Designing a nanobody against an excisionase family protein

The target is an excisionase family DNA binding protein from Actinomycetes: MEVYTPSEAAEKLKVPESWLRKKATQRAVPCTFIGKHLRFTAEDLVQIVHEGAQEAVRDKHSDSGGRHTTNRKRRR

The starting nanobody, our first working design, is: QVQLVESGGGLVQPGGSLRLSCAASGFSVRDNIMSWVRQAPGEGFEWVSSILPDGTIYDGDSAKGRFTTSRDDAKNTLYLQMSNLQPEDTGVYYCATVVGFDDGHFRHSWGQGTQVTVSS

The predicted pose of the binder on its target:
């Protein structure tokens, strides 16, 4: 199982580490604790970057056409 | 300028195979999380698979056992080898990567997509 520190994860996600840590503390992104240390798996990172990832962390498994990108279709 | 161009789609019989390619420019596929996503007619987007910079691959349920994601860093190209295709695999296949992060949400760059049609 590949695991990343918050710094490594933030770098791969191209987000501020402080944002990622805040979201993890709020349980608004998938994450893993190994002992006292916050970590992220490859699956966590994939779910975070896909717009449906936060919803999948909680209880959603299906991303019907109206949930994310379809709602944001802005072709002018 | 991030640009993604998918190719390799087509019409195939059930049980057939296709290899999709995604040629990337403006960034290195080696350094970014790359994903395959598909959209069936009248449906939402379904995540298919991703490959991380370290080469780790995470497959969605629809891809497990049938689709293989790979990357050629020298050609800056992402691949999706699809086998045992079925009619429910019909759709437009896109490759995607994150190009920005604004105010708590990600912006993705998508290619134009390549059509895969599985029909008898």
């Amino acid at each position: 199982m590949e695991v990343y520190t918050p710094s490594e994860a933030a770098e791969k996600l191209k987000v501020p580490e402080s944002w990622l840590r805040k979201k993890a503390t709020q349980r608004a992104v998938p994450c893993t604790f190994i002992g006292k240390h916050l970590r992220f798996t490859a699956e966590d990172l994939v779910q975070i970057v896909h717009e449906g990832a936060q919803e999948a962390v909680r209880d959603k498994h299906s991303d019907s056409g109206g949930r994310h990108t379809t709602n944001r279709k802005r072709r002018r | 300028q991030v640009q993604l161009v998918e190719s390799g789609g087509g019409l195939v019989q059930p049980g057939g195979s296709l290899r999709l390619s995604c040629a990337a420019s403006g960034f290195s596929v080696r350094d970014n999380i790359m994903s395959w996503v598909r959209q069936a007619p009248g449906e939402g987007f379904e995540w298919v698979s991703s490959i991380l910079p370290d080469g780790t691959i995470y497959d969605g349920d629809s891809a497990k056992g049938r689709f293989t994601t790979s990357r050629d860093d020298a050609k800056n190209t992402l691949y999706l080898q699809m086998s045992n295709l079925q009619p429910e695999d019909t759709g437009v296949y896109y490759c995607a990567t994150v190009v920005g992060f604004d105010d708590g949400h990600f912006r993705h760059s998508w290619g134009q997509g390549t059509q895969v049609t599985v029909s008898s």

The site is mostly helical. Target A42, V46 and V49 offer a nonpolar surface to the binder's CDR loops and framework, while target V15, P16 and W19 meet CDR3, and target E2 and Y4 lie beside CDR2. Numbering runs sequentially along each chain, without an antibody scheme, and all mutations are in the binder. Every structure and every verdict on binding here is computed, not measured.

1. What happens with L52T/P53D/F101I, spanning CDR2 and CDR3? Prediction: the mutant scores below the working design. Binder L52 originally rests on target Y4 and A42, P53 grazes target K12, and F101 covers target V15, P16 and W19. The mutant cannot be placed reliably, so lost nonpolar packing is only a plausible cause.

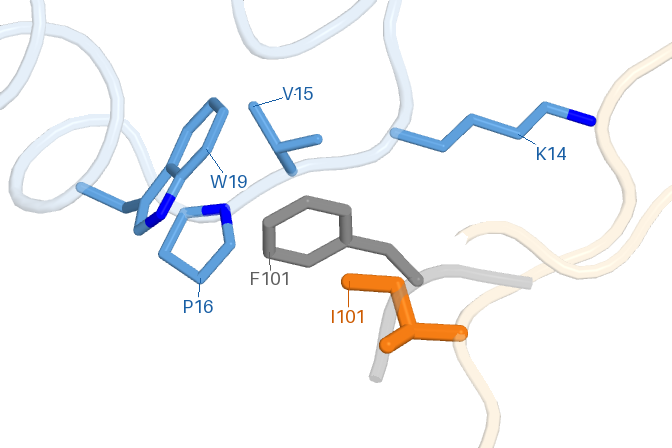
F101I on the earlier pose near target V15, P16 and W19, with the old side chain gray, the new orange and the target blue. Dashes in these pictures mark polar contacts in a single prediction; the text follows the consensus of the predictions, so the two can differ.

2. How does I33F/S50A/Y58L fare? Prediction: it scores about level, and we keep the starting design. In CDR1, F33 adds target V46 to its contact with V49, while A50 stays on target V46. L58 gives up a hydrogen bond to target E43 but reaches A42, and binder S35 gains a hydrogen bond to target H50. These exchanges may cancel.

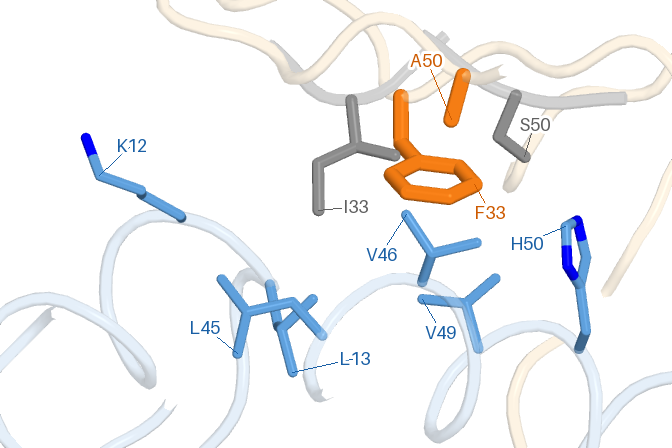
I33F/S50A beside target L45, V46, V49 and H50.

3. What about G104I/H108Q in CDR3? Prediction: the pair is expected to hurt. Binder G104 only brushes target W19, whereas H108 hydrogen bonds to the backbone of target V49. Glutamine can also donate a hydrogen bond, but without a trustworthy structure we cannot tell whether it does, or which mutation is responsible.

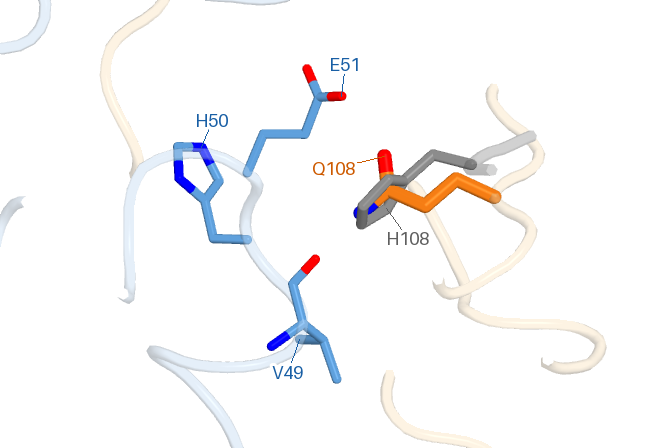
H108Q on the earlier pose, near target V49, H50 and E51.

4. Where does Y58R/H108I land? Prediction: about even with the working design, which stays. R58 keeps target V46 but loses tyrosine's contacts with target E43, forming no salt bridge despite the opposite charges. I108 trades the backbone hydrogen bond for packing on target A53 and A56. The binder shifts, bringing its V98 onto target K14 and its W110 onto target K60, perhaps in compensation.

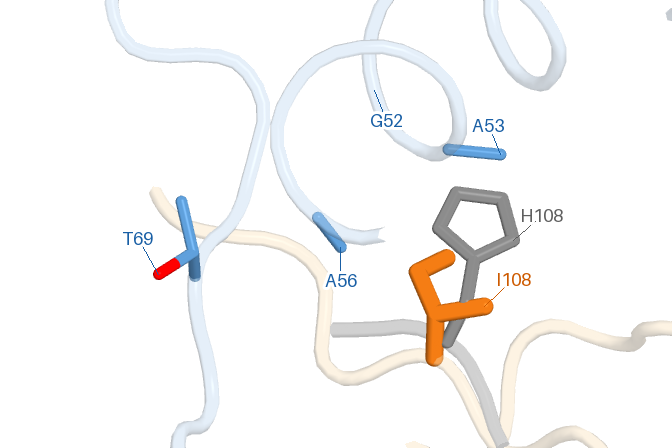
H108I near target G52, A53 and A56, with the old binder laid onto the new pose.

5. What does L52F/P53G do in CDR2? Prediction: the modelled interaction is essentially unchanged, and neither mutation is kept. The binder settles differently, with F52 on target L45 and V46 where leucine met Y4 and A42, and G53 without a steady partner. Binder D54 escapes the like charge of target E2, but binder V98 leaves target V49, so gains and losses seem to balance.

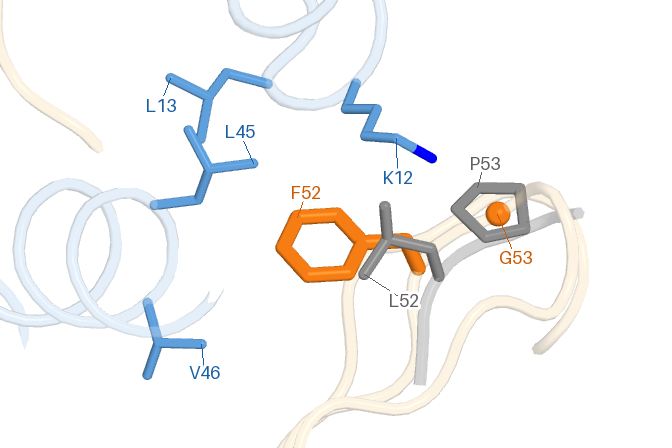
L52F/P53G near target K12, L45 and V46, with the old binder laid onto the new pose.

6. How about V98P/F106M in CDR3? Prediction: the modelled interaction gets stronger, and this becomes the working design. P98 retains target V49 and adds K14. M106 keeps phenylalanine's partners, target V15 and I48, and extends to L13, V49 and G52. Flexible methionine may follow this nonpolar surface better than a rigid ring, though proline could contribute by restraining the loop.

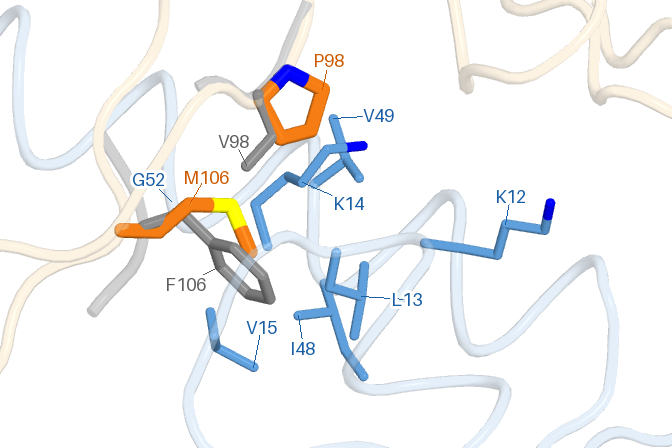
V98P/F106M among target L13, K14, V15, I48 and V49.

7. What follows from the tyrosines of F101Y/G104Y? Prediction: they are expected to hurt. Beforehand, F101 lies against target V15, P16 and W19, and G104 skims W19. No dependable pose emerges afterward. A hydroxyl may be unwelcome on that nonpolar patch, but its effect cannot be separated from the added bulk at 104.

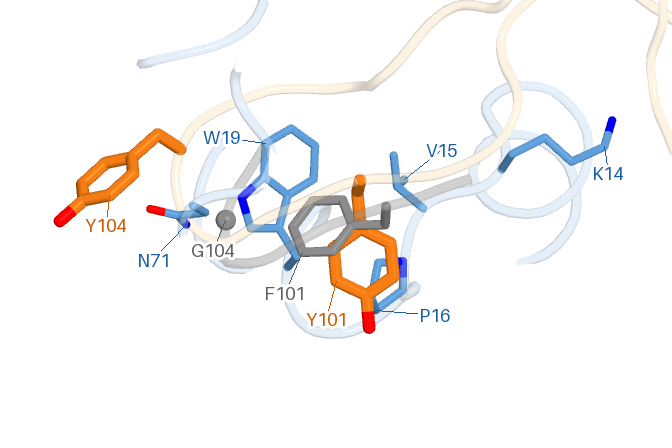
F101Y/G104Y on the earlier pose, near target V15, P16 and W19.

8. Which way does H105R/H108F go? Prediction: it scores above the working design and replaces it. H105 hardly reaches target E55, whereas the longer, positive R105 forms salt bridges with target E55 and D59. F108 surrenders the backbone hydrogen bond and lies over target V49, G52 and A53, where small side chains leave room for a ring. Charge pairing, packing or both could explain the gain.

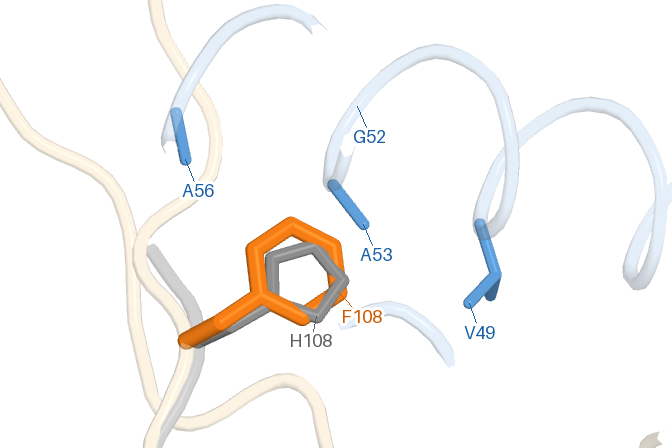
H108F against target V49, G52, A53 and A56.

9. What do you expect of S50L/G100W/F108W? Prediction: the modelled interaction gets much weaker. In the working design, S50 touches target V46, G100 sits at the edge of target K14, and F108 covers the target helix around G52. Every replacement is larger, which suggests crowding, although the mutant's placement is too uncertain to locate a clash.

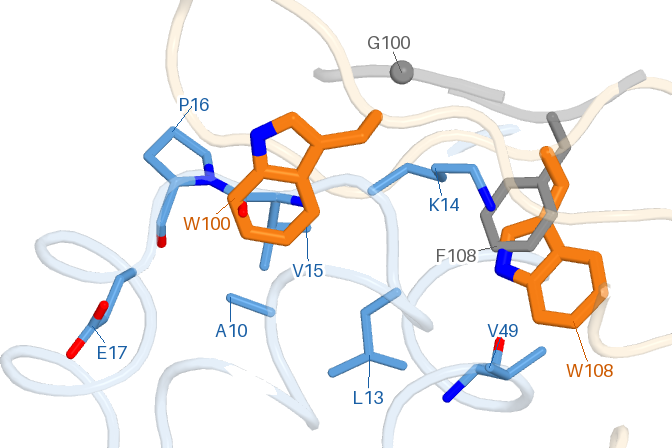
G100W/F108W on the earlier pose, near target K14, V15 and V49.

10. And L52F/Y58S in CDR2? Prediction: this mutant scores below the working design. F52 adds target L45 to leucine's A42 and V46, but little S58 loses target A42 and E43, keeping only V46. Binder I33 also leaves target L45, and binder S50 leaves target V46. Since L52F appears in an earlier neutral mutant, serine is the likelier liability, though it is not isolated.

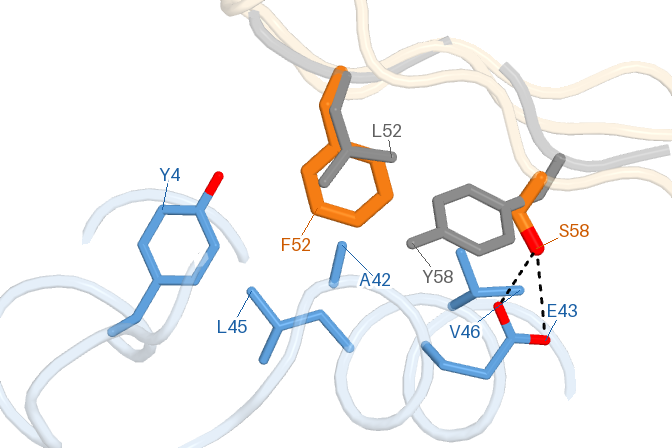
L52F/Y58S beside target A42, E43, L45 and V46.

11. What comes of F101G/F108H? Prediction: it is expected to hurt badly. Glycine has no side chain to cover target V15, P16 and W19. The pose moves, and binder R105 loses its salt bridge to target D59. H108 keeps its packing and hydrogen bonds to the backbone of target V49 and A53, which apparently cannot make up for those losses.

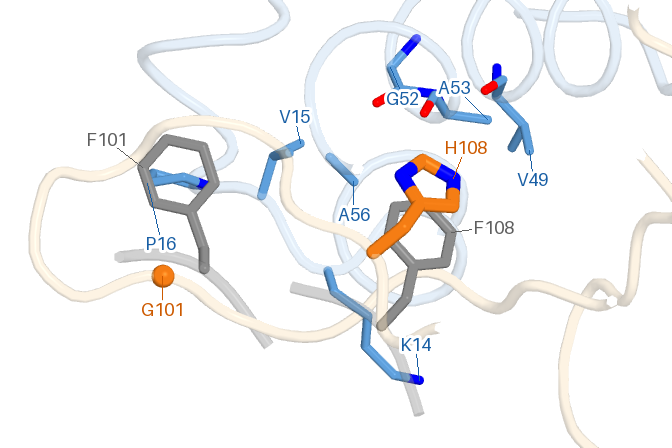
F101G/F108H with target V15, P16, V49 and A53.

12. How does the target receive the acids of I33D/P98E? Prediction: the mutant scores far below the working design. Binder I33 ordinarily nestles against target K12, L45 and V49, and P98 against target K14. Those lysines might attract acids, but stripping water from a carboxylate beside nonpolar residues is costly. That explanation remains an inference, as no reliable complex is obtained.

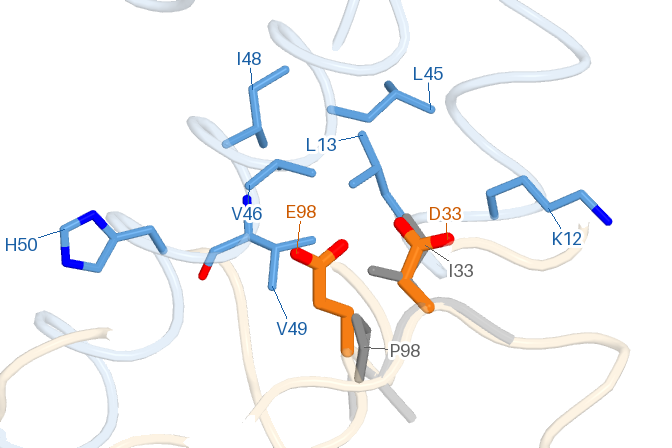
I33D/P98E on the earlier pose, near target K12, L45 and V49.

13. What is the effect of P53L/G100L/M106N? Prediction: the modelled interaction becomes far weaker. Before the change, P53 meets target K12, G100 scarcely touches target K14, and M106 spans target L13, V15, I48 and V49. Short, polar asparagine seems poorly suited to that last surface, but the new contacts are uncertain and either leucine may share the blame.

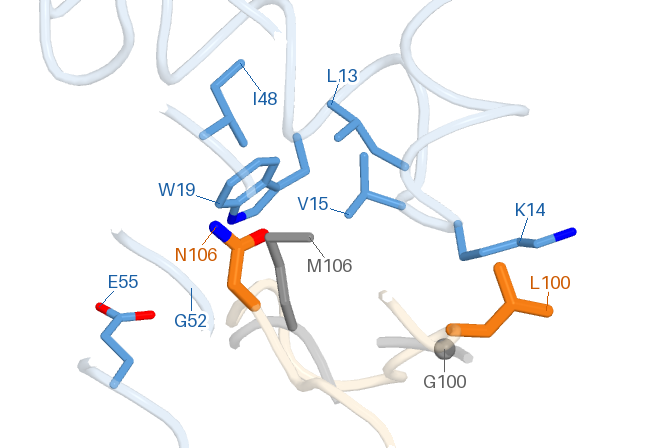
G100L/M106N among target L13, K14, V15 and I48.

14. Where would you place D54Y/Y58V/G104Y? Prediction: it is expected to help greatly, and all three mutations enter the working design. D54 holds a negative charge near target E2, whereas Y54 packs against E2 and Y4. V58 preserves contact with target A42, E43 and V46, and Y104 only grazes target W19. Binder T56 gains a hydrogen bond to target E2. Replacing repulsion with packing is an appealing explanation, though Y54 is never tested alone.

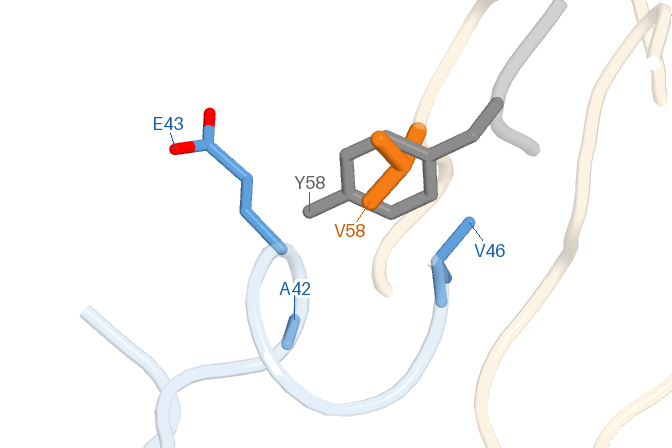
Y58V beside target A42, E43 and V46.

15. What happens with S50V/P98E? Prediction: it scores well below the new working design, a large drop. S50 had target V46 as its partner, and P98 had target L13 and K14, but the mutant yields no convincing pose. Both mutants carrying P98E fare badly, hinting that glutamate is unsuitable here, although each includes another mutation.

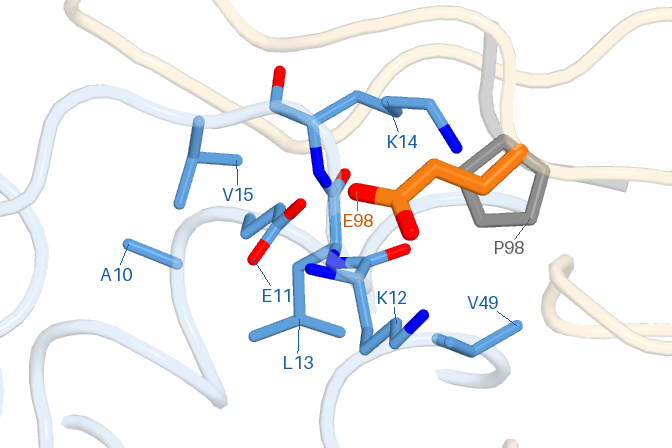
P98E on the earlier pose, near target K12, L13 and K14.

16. How does P53D/V58S turn out? Prediction: the modelled interaction weakens sharply. D53 stays against target K12 and even forms a salt bridge with it. Meanwhile S58 again loses target A42 and E43, binder T56 leaves target A42, and binder P98 leaves target L13. The lost packing, perhaps along with proline's rigidity, seems to outweigh the new charge pair.

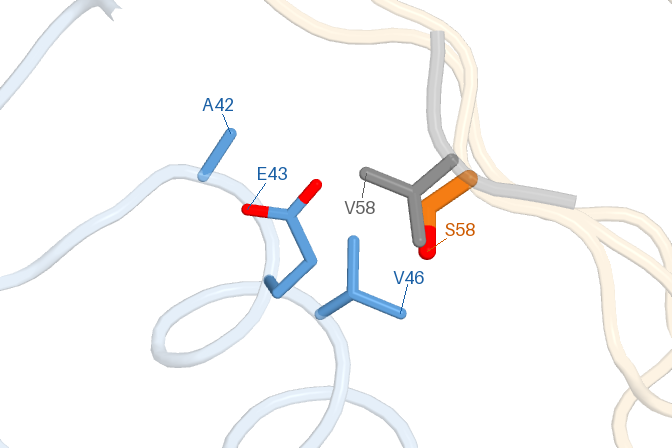
V58S beside target A42, E43 and V46.

17. What about D31N/Y54D/Y104G? Prediction: the combination is expected to hurt. N31 loses the backbone hydrogen bond linking D31 to target K12. D54 hydrogen bonds to target Y4 but restores the like charge beside E2, while position 104 remains marginal to target W19. This fits a preference for tyrosine at 54, without excluding a role for the other mutations.

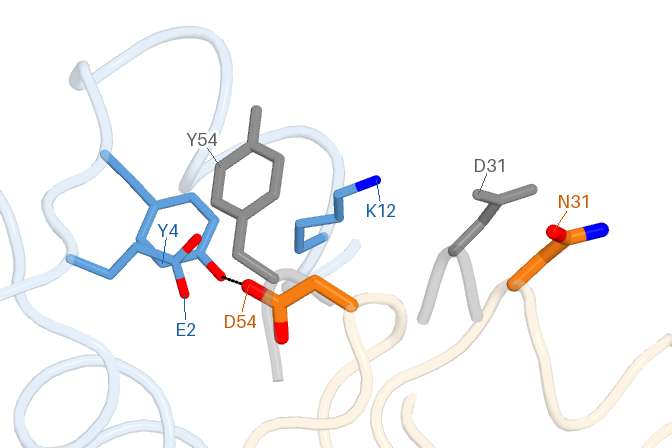
D31N/Y54D with target E2, Y4 and K12.

18. Which way does F101V/F108Y go? Prediction: it scores far below the working design. V101 still touches target V15, P16 and W19, and Y108 adds target A56 plus hydrogen bonds to the backbone of V49 and A53. Elsewhere, binder M106 gains target W19, while binder D31 loses target K12, among other exchanges. The contacts do not readily explain so large a drop.

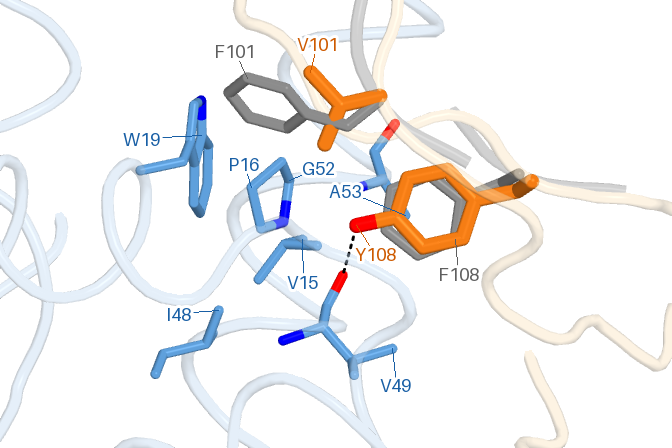
F101V/F108Y with target V15, P16, W19, V49 and A53.

The best design overall is mutant 14, which carries D54Y/Y58V/V98P/G104Y/H105R/F106M/H108F and is predicted to bind far better than the start: QVQLVESGGGLVQPGGSLRLSCAASGFSVRDNIMSWVRQAPGEGFEWVSSILPYGTIVDGDSAKGRFTTSRDDAKNTLYLQMSNLQPEDTGVYYCATPVGFDDYRMRFSWGQGTQVTVSS

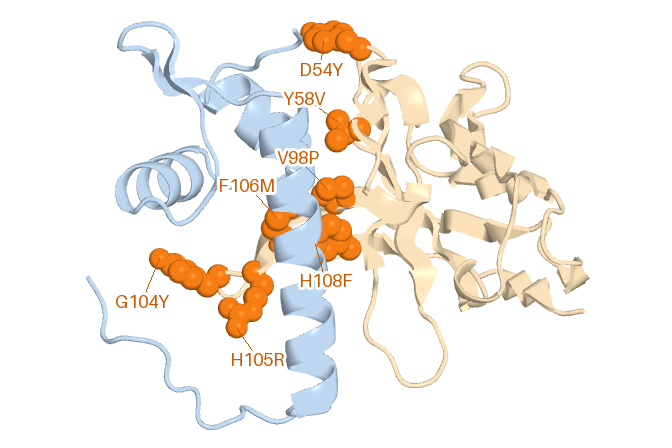
The whole final complex, with the target pale blue, the binder pale orange and side chains that differ from the start as orange spheres.

So what does this target want? Because the mutations come in groups, each positional preference is an inference. The predictions favor a nonpolar core: binder F101 on target V15, P16 and W19; flexible M106 on target L13, V15 and V49; F108 over target V49, G52 and A53; and compact P98 beside target L13 and K14. Binder I33, W47, L52 and V58 cover the target helix from A42 to H50, with a small residue at binder position 50. Around that core, they favor an uncharged aromatic at 54 beside target E2 and Y4, and a positive side chain at 105 facing target D59.

They disfavor acids at binder positions 33, 53 and 98, serine at 58, asparagine at 106, bulk at 50 or 100, and every tested replacement of F101 or F108. An added hydrogen bond or salt bridge is no guarantee of better predicted binding here, particularly when packing is lost along with it.